The target is 60S ribosomal protein L27 from the fabid plants, a component of the large ribosomal subunit. The site addressed here combines its lysine-rich N-terminal loop with a central stretch of strand and loop, and the binder is an antibody Fv.

Target sequence: MVKFLKPNKAVVMLQGRFAGRKAVIIRSFDEGTRDRPYGHCLVAGISKYPSKVIRKDSAKKTAKKSRVKAFIKLVNYTHVMPTRYTLDVDLKEVVTPDVLVSKDKKVTAAKETKKRLEERFKSGKNRWFFSKLRF

Starting Fv: VH: QVQLVQSGAEVKKPGASVKVSCKASGYTFTSYMLNWMRQAPGQGLEWMGWIAPLTGFKTYADKFQGRVTFTLDTSISTAYMELSRLRSDDTAVYYCARDGDDSQGFDYWGQGTLVTVSS VL: DVVMTQSPLSLPVTLGQPASISCRSSQSVPDSRGNSLLHWYLQKPGQSPQLLIYLASKRASGVPDRFSGSGSGTDFTLKISRVEAEDVGVYYCMQDGIEPLTFGQGTKLEIK

Computed backbone of the complex, before any changes:
Amino acid sequence: MVKFLKPNKAVVMLQGRFAGRKAVIIRSFDEGTRDRPYGHCLVAGISKYPSKVIRKDSAKKTAKKSRVKAFIKLVNYTHVMPTRYTLDVDLKEVVTPDVLVSKDKKVTAAKETKKRLEERFKSGKNRWFFSKLRF
Amino acid sequence: QVQLVQSGAEVKKPGASVKVSCKASGYTFTSYMLNWMRQAPGQGLEWMGWIAPLTGFKTYADKFQGRVTFTLDTSISTAYMELSRLRSDDTAVYYCARDGDDSQGFDYWGQGTLVTVSS
Amino acid sequence: DVVMTQSPLSLPVTLGQPASISCRSSQSVPDSRGNSLLHWYLQKPGQSPQLLIYLASKRASGVPDRFSGSGSGTDFTLKISRVEAEDVGVYYCMQDGIEPLTFGQGTKLEIK
């Protein structure tokens, strides 16, 4: 198993629609699969980052600022930048390769992923992951 | 058994470059990141950066940005560190070290390569 | 950069007696689970460093149980319950939670 591209490792997307976005590895396929005969991984990432929350904000404003939009994608190992950061949010039962081939499962998985990422953001943990990269 | 074997000691003049090799054995070379450190005589350890052999990605500490280059030859399980425009304060023992599984720090180190820069 | 400060820098110890080395970081270095990304190495005379303790408190493979690590936040301690002759060398703490990765200055342990 490639130790720096295994579940719970944070990566930065290098190509495609979500280039520059942070994601976490949910599942790794070091030897590939039939459909993808190369090293690749299933990731969940941030498509829309939460805003900074300040103490004087109302509960309603805080909830709005804490919203996250998420994406789920299969990505080639060479299309992600490894990092030393981790994100231990339990998504392995929610985010599976099967959800990508079923519209209903994809919607359900995206909804639950968004919820769990928002909960982690509100805890104040993993601040690097929830911050937009500056280019 | 895991082993990192480095190239031998080198003596260089200021302004030259040096290329240190680190040959890995006993594990899957492409599965672990490698870190480079140095240690000036009588001083502590300084991190220089890392390289991810599977993808070729690398990061250099800001202090060395522009002077250091990490490269690989995966066919012989070997990593290289090249430091250019050498100065006398680059005199140090240079180490490669494997990044351990599950955030376990640097679990295996090369034996070190002394680089001496003198006029 | 995270500054790692060790004390003492020189530690003469009588064989069989305990030893304690302090490491303080200028900021905390947690992983996603709250573990401290703080590791201890021993560099014996004429050798490269070797891993002793990882994640503040876990012993690396083959490290005797007389070595223990503790601490959280920014304050960490390496203890040797009974110093043996083979323990002579320089001890370094390192953090790998925030780049650049940084080491303490080292603590030279000697038998007096």

Binder residues carry the prefix H: or L: for the heavy or light chain, target residues carry none, and numbering is sequential along each chain. All structures and outcomes are computational predictions, with nothing measured in the laboratory.

In the starting model, the heavy chain sets hydrophobic side chains against Val2, Phe4 and the Val80 to Pro82 strand, while aspartates in CDR-H3 pair with Lys3, Lys6 and Arg84. The light chain also meets Arg84 and reaches along the loop to Asp88. Each variant is made from, and compared with, the best design so far, called the template.

## Variant 1: H:Asp101Tyr and L:Ser32Arg

H:Asp101 forms salt bridges with Lys3 and Lys6, and L:Ser32 hydrogen-bonds to Thr86 and the Asp88 backbone. With both replaced, the modelled interaction gets far weaker, and the starting design remains the template. No reliable pose emerges. Removing an acid from between two lysines and crowding a serine's position with arginine are both plausible causes.

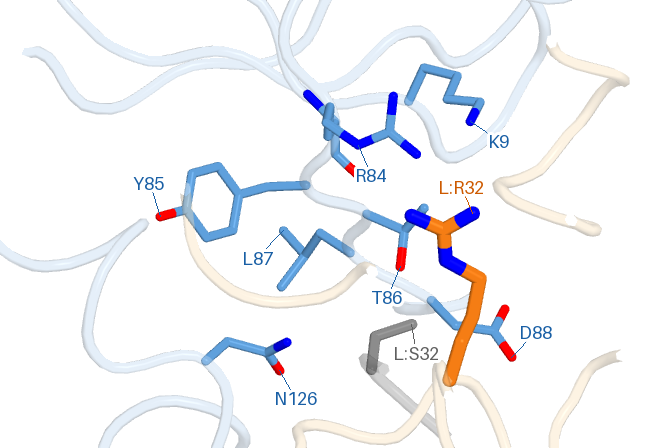
L:Ser32Arg laid onto the template's pose, with the old side chain in gray, the new one in orange and target residues, including Arg84 to Asp88, in blue. Throughout, dashed lines are the polar contacts of just the one model drawn; a bond that most other predictions lack is treated as absent in the text.

## Variant 2: H:Ser31Asp

In CDR-H1, H:Ser31 meets the target through a main-chain hydrogen bond with Lys3. The swap strengthens the modelled interaction, and this variant becomes the template. Aspartate keeps that bond and also rests against Met1 and Val2. Elsewhere, the L:Ser32 backbone gains a bond to Thr86, while H:Leu54 loses contact with Phe4 and H:Phe57 with Leu14. A negative charge probably suits the basic N-terminus, although it forms no salt bridge.

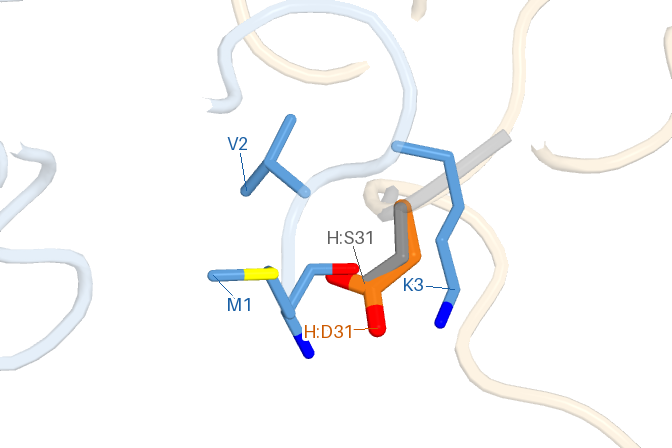
H:Ser31Asp beside Met1, Val2 and Lys3.

## Variant 3: H:Thr55Ile and L:Arg33Ser

H:Thr55 in CDR-H2 touches Tyr77, and L:Arg33 in CDR-L1 lies against Asp88. The modelled interaction gets stronger, so both swaps are carried forward.

Isoleucine reaches Phe4, Thr78 and Pro82 as well as Tyr77, apparently filling a largely nonpolar patch better than threonine. The new serine hydrogen-bonds to Thr86 and Asn126. H:Asn35 and H:Ser103 also gain bonds to Arg84, H:Met33 replaces H:Phe57 against Pro82, and L:Ser32 loses part of its contact with Thr86. The gain cannot be assigned to either swap alone.

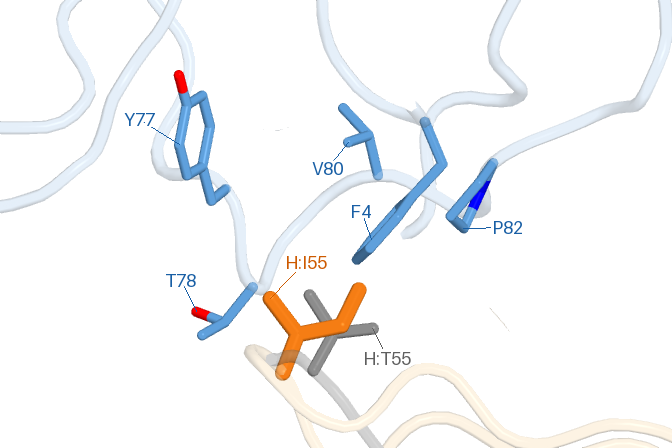
H:Thr55Ile among Phe4, Tyr77, Thr78, Val80 and Pro82.

## Variant 4: H:Gly56Arg

H:Gly56 in CDR-H2 makes no persistent contact with the target. Arginine leaves the modelled interaction essentially unchanged, and the template stays. The new side chain finds no partner either, which suggests that it faces solvent. Elsewhere, the bond from L:Ser33 to Asn126 disappears.

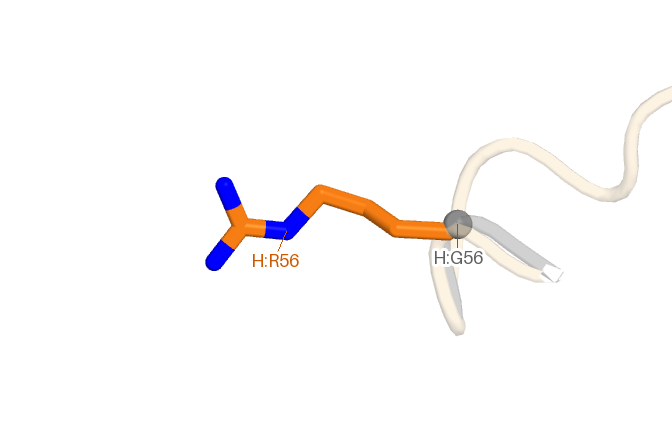
H:Gly56Arg, with no target residue close enough to draw.

## Variant 5: H:Gly100Tyr and L:Ile98Leu

H:Gly100 sits among the CDR-H3 aspartates without a target partner of its own, while L:Ile98 in CDR-L3 only grazes Tyr85. Together the swaps make the modelled interaction much weaker, and the variant is dropped. The Fv can no longer be placed with confidence. Since neither old residue has much contact to lose, a change in loop shape is a possible explanation.

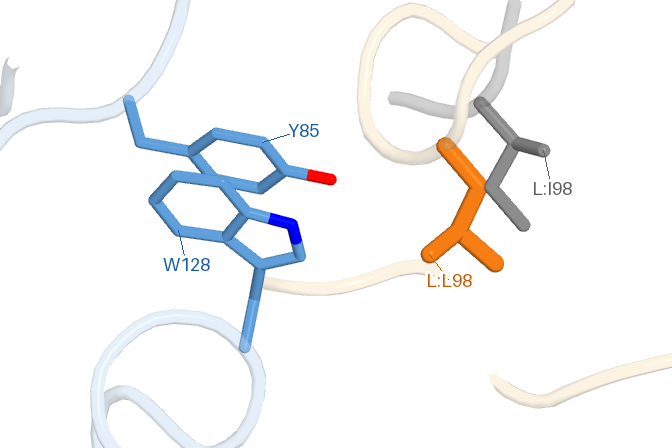
L:Ile98Leu near Tyr85 and Trp128.

## Variant 6: H:Gly56Arg and H:Gly100Tyr

Two glycines, neither in steady contact with the target, receive large side chains. A far weaker modelled interaction results, with no dependable pose, and the template is retained. Because H:Gly56Arg is neutral by itself, suspicion falls on the tyrosine.

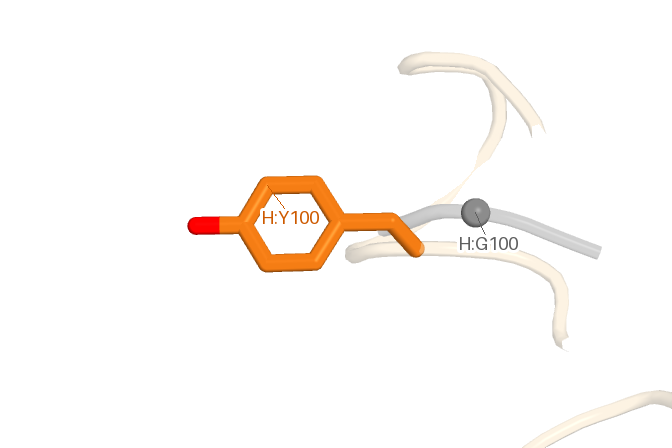
H:Gly100Tyr, with no target residue within drawing distance.

## Variant 7: H:Asp101Gly, L:Ser32Arg and L:Leu37His

In the template, H:Asp101 bridges Lys3 and Lys6, L:Ser32 bonds to Thr86, and both L:Ser32 and L:Leu37 lie against Tyr85. The modelled interaction weakens sharply, and none of the swaps is kept. No trustworthy pose remains to inspect. As in variant 1, the lysine pairing and the fit of CDR-L1 are probably disturbed together, so their effects cannot be separated.

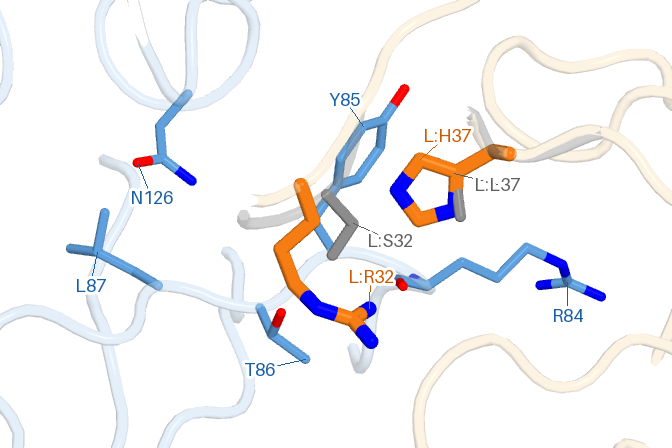
L:Ser32Arg and L:Leu37His laid onto the template's pose, near Arg84 to Leu87 and Asn126.

## Variant 8: L:Ser33Asp and L:Ile98Leu

L:Ser33 hydrogen-bonds to Thr86 and Asn126, whereas L:Ile98 makes only glancing contact with Tyr85. Here the modelled interaction grows stronger, and the pair enters the template.

Aspartate still bonds to Thr86 and Asn126. It also fits against the Thr86 to Asp88 loop, bonds to the backbone of Leu87 and Asp88, and forms a salt bridge with Arg120. A carboxylate can accept hydrogen bonds from backbone amides while pairing with arginine, which may explain why it is accommodated so near the acidic Asp88. The leucine has no lasting contact, making the aspartate the likelier contributor, though it is not tested alone. Tolerance of the leucine further implicates the tyrosine in variant 5.

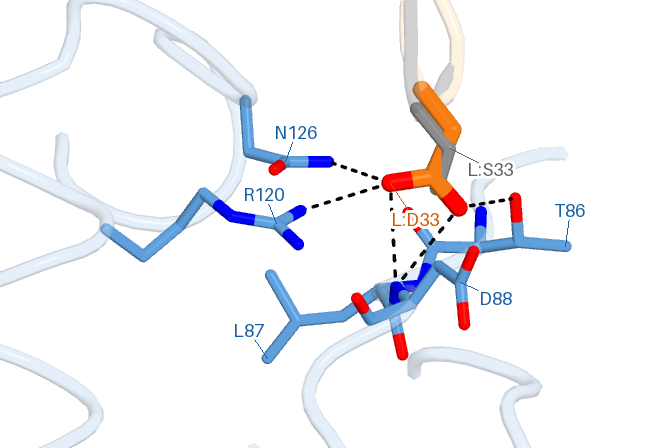
L:Ser33Asp with Thr86, Leu87, Asp88, Arg120 and Asn126.

## Variant 9: H:Gly56Arg, L:Asp31Ile and L:Pro100Ser

L:Asp31 in CDR-L1 just brushes Tyr85, and neither H:Gly56 nor L:Pro100 in CDR-L3 consistently reaches the target. The combination yields a stronger modelled interaction and becomes the template.

Isoleucine leans on Lys125, while the new arginine and serine remain without partners. L:Asp33 and L:Gly34 gain main-chain bonds with Lys125, and L:Leu98 now meets Met81, although L:Gly97 loses its backbone bond to Tyr85. CDR-L1 may be settling more closely against the Lys125 loop, but indirect help from the other two swaps cannot be excluded.

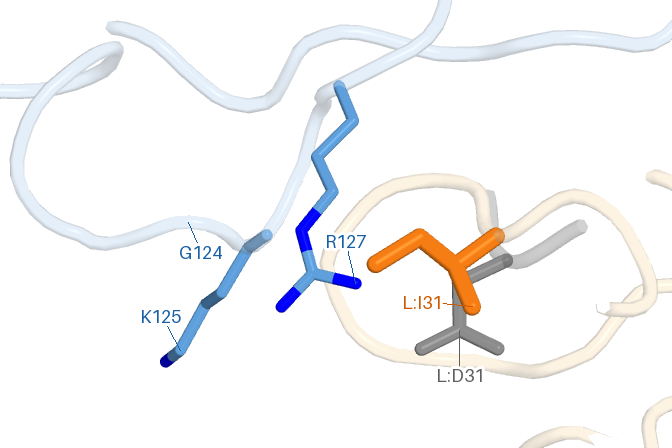
L:Asp31Ile beside Gly124, Lys125 and Arg127.

## Variant 10: H:Tyr32Asp, H:Trp50Tyr and H:Ile55Phe

H:Tyr32 rests on Lys3, H:Trp50 on Pro82, and H:Ile55 in the patch formed by Phe4, Tyr77, Thr78 and Pro82. Changing all three leaves the modelled interaction far weaker, and the template stands. No convincing pose is found. Phenylalanine may be too bulky for the patch, or the smaller replacements at the other two positions may give up needed packing.

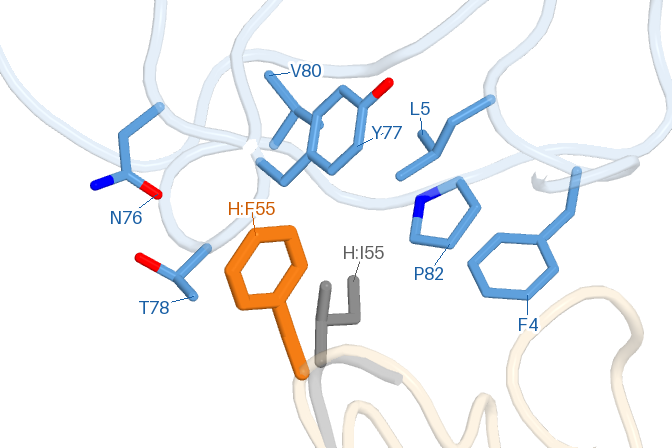
H:Ile55Phe laid onto the template's pose, with nearby residues including Phe4, Tyr77, Thr78 and Pro82.

## Variant 11: H:Asp31Ser and L:Asp33Asn

H:Asp31 lies against Met1 and Val2, and L:Asp33 links the Thr86 loop with Arg120, Lys125 and Asn126. With both acids neutralized, the modelled interaction gets weaker, so the aspartates stay.

Serine bonds to the backbone of Met1 and Lys3 but loses the packing. Asparagine keeps contact with Asp88 and Lys125, lets go of Thr86, Leu87 and Asn126, and offers Arg120 a hydrogen bond in place of a salt bridge. As asparagine and aspartate are nearly the same size, these changes probably reflect charge and hydrogen-bonding pattern.

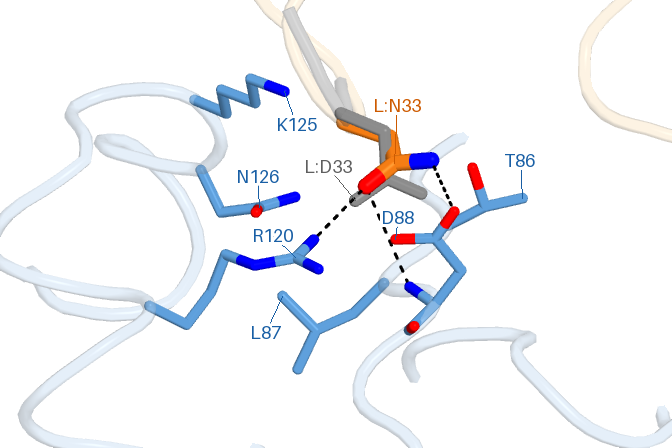
L:Asp33Asn with Thr86 to Asp88, Arg120, Lys125 and Asn126.

## Variant 12: H:Leu54Ile and L:Ser32Tyr

H:Leu54 in CDR-H2 contacts Val2 and Tyr77, while L:Ser32 sits against Tyr85 and bonds to Thr86. The modelled interaction becomes much weaker, and the variant is set aside with its pose unresolved. Tyrosine is unlikely to fit where serine bonds at close range, though moving the branch point of the heavy-chain leucine could also carry a cost.

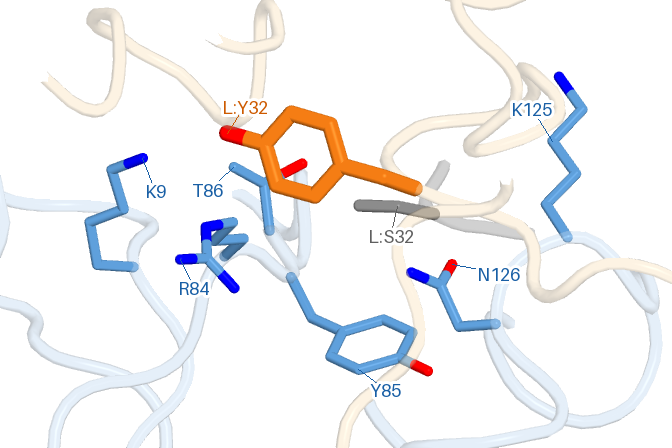
L:Ser32Tyr laid onto the template's pose, near residues including Tyr85, Thr86, Lys125 and Asn126.

## Variant 13: H:Ala52Val and H:Asp102Pro

H:Ala52 in CDR-H2 touches Phe4, and H:Asp102 in CDR-H3 forms a salt bridge with Lys6. These swaps greatly weaken the modelled interaction and are not adopted. The Fv takes up a different pose, with the valine against the target's Ala59 and the proline against its Lys56. Proline removes a charge and restricts the backbone, while valine may crowd Phe4, so either could disfavor the original site.

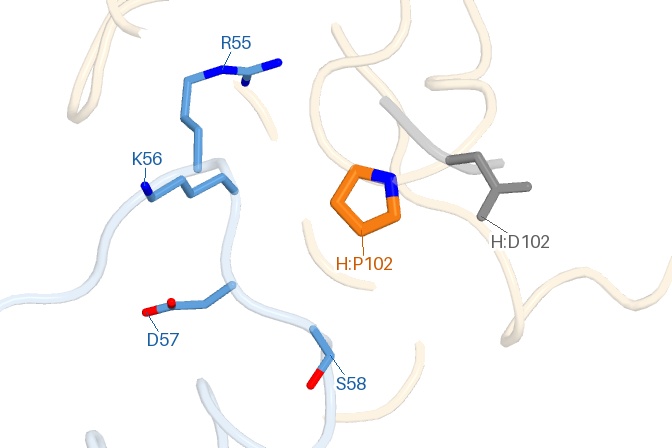
H:Asp102Pro with the earlier binder laid onto the new pose, beside target residues Arg55 to Ser58.

## Variant 14: H:Gly100Tyr

H:Gly100, which has no stable target contact, is now replaced on its own. The modelled interaction is far weaker, no pose is assigned with confidence, and glycine stays. This swap is therefore sufficient to cause a loss like those of variants 5 and 6. Direct contacts do not explain it. Glycine's small size or backbone freedom may be what lets the neighboring aspartates reach Arg84, Lys3 and Lys6.

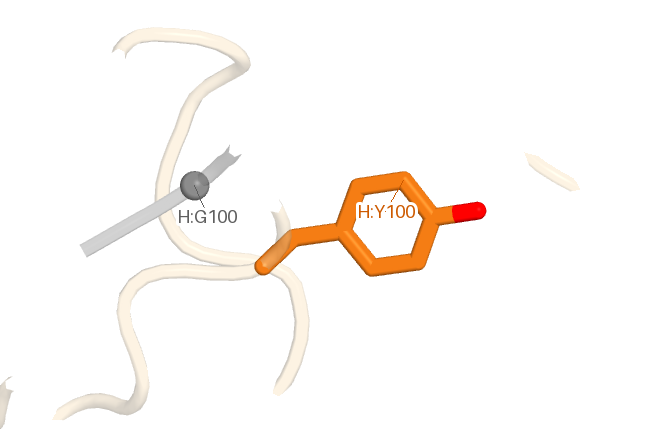
H:Gly100Tyr, with no target residue near enough to appear.

## Variant 15: L:Ser32Val and L:Leu98Tyr

L:Ser32 bonds to both the side chain and backbone of Thr86, and L:Leu98 by now nestles against Met81, Thr83 and Trp128. The result is a much weaker modelled interaction, leaving the template as it is. Without a reliable pose the cause is uncertain, but valine lacks serine's hydroxyl, and tyrosine may overfill the space that leucine occupies.

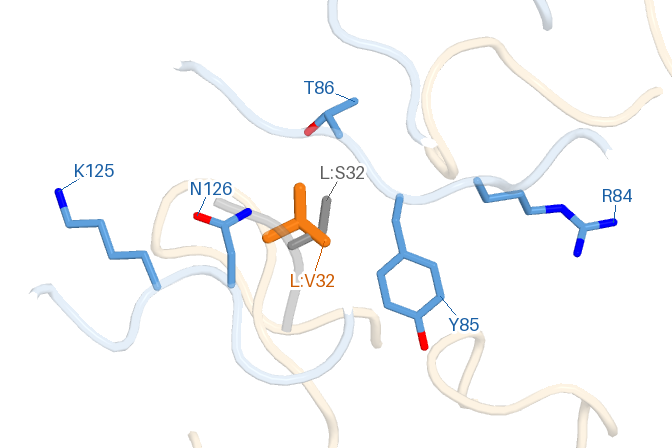
L:Ser32Val laid onto the template's pose, beside Arg84 to Thr86, Lys125 and Asn126.

## Variant 16: H:Asp31Ser, H:Ile55Thr and L:Asp33Asn

H:Asp31 contacts the target's N-terminus, H:Ile55 spans the patch from Phe4 to Pro82, and L:Asp33 holds the Thr86 loop and Arg120. The modelled interaction weakens, and the template is kept.

Serine again makes only bonds to the target backbone, threonine touches just Tyr77, and asparagine retains contacts with Thr86 and Asp88 but only hydrogen-bonds to Arg120. Reduced packing and the lost salt bridge are likely reasons. Since variant 11 is already weaker without the threonine, that residue's own cost remains uncertain.

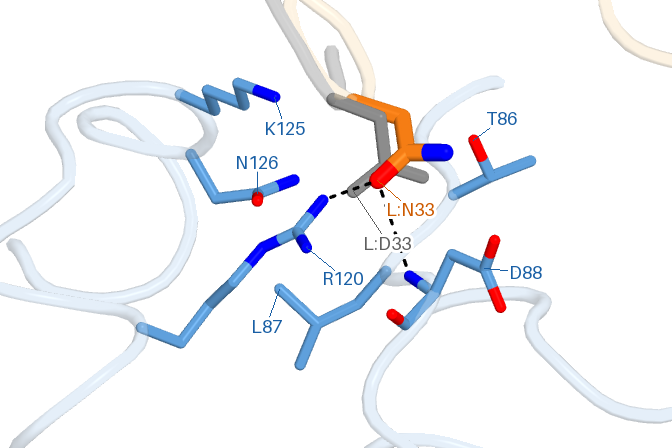
L:Asp33Asn among Thr86, Leu87, Asp88, Arg120, Lys125 and Asn126.

## The resulting design and the target's preferences

The best design is variant 9, whose modelled interaction is far stronger than that of the starting Fv and whose interface is predicted with confidence. It differs from the start by H:Ser31Asp, H:Thr55Ile, H:Gly56Arg, L:Asp31Ile, L:Arg33Asp, L:Ile98Leu and L:Pro100Ser.

Final Fv: VH: QVQLVQSGAEVKKPGASVKVSCKASGYTFTDYMLNWMRQAPGQGLEWMGWIAPLIRFKTYADKFQGRVTFTLDTSISTAYMELSRLRSDDTAVYYCARDGDDSQGFDYWGQGTLVTVSS VL: DVVMTQSPLSLPVTLGQPASISCRSSQSVPISDGNSLLHWYLQKPGQSPQLLIYLASKRASGVPDRFSGSGSGTDFTLKISRVEAEDVGVYYCMQDGLESLTFGQGTKLEIK

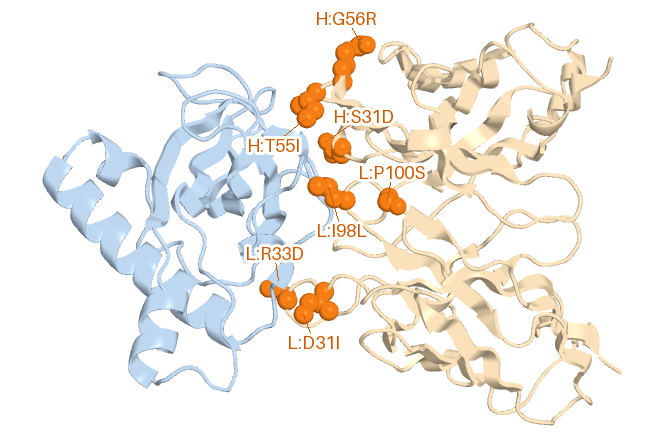
The final complex, with the target in pale blue, the binder in pale orange and side chains that differ from the start as orange spheres.

The predictions favor acidic side chains facing the target's basic groups: H:Asp31 at the N-terminus, H:Asp101 at Lys3 and Lys6, H:Asp102 at Lys6, H:Asp99 and L:Asp96 at Arg84, and L:Asp33 between Arg120 and the Thr86 loop. They also favor medium-sized aliphatic residues, with H:Ile55 in the patch around Phe4 and Pro82, L:Ile31 against Lys125, and L:Leu98 against Met81 and Trp128. Among the gains, only that of H:Ser31Asp is isolated, and the others belong to combinations.

Small residues appear to matter too. Tyrosine in place of H:Gly100 is the clearest swap to avoid, and every variant that replaces L:Ser32 has a far weaker modelled interaction, though always alongside other swaps. With the same caveat, the predictions favor keeping the CDR-H3 aspartates and avoiding added bulk at H:Ala52, H:Ile55 and L:Leu98.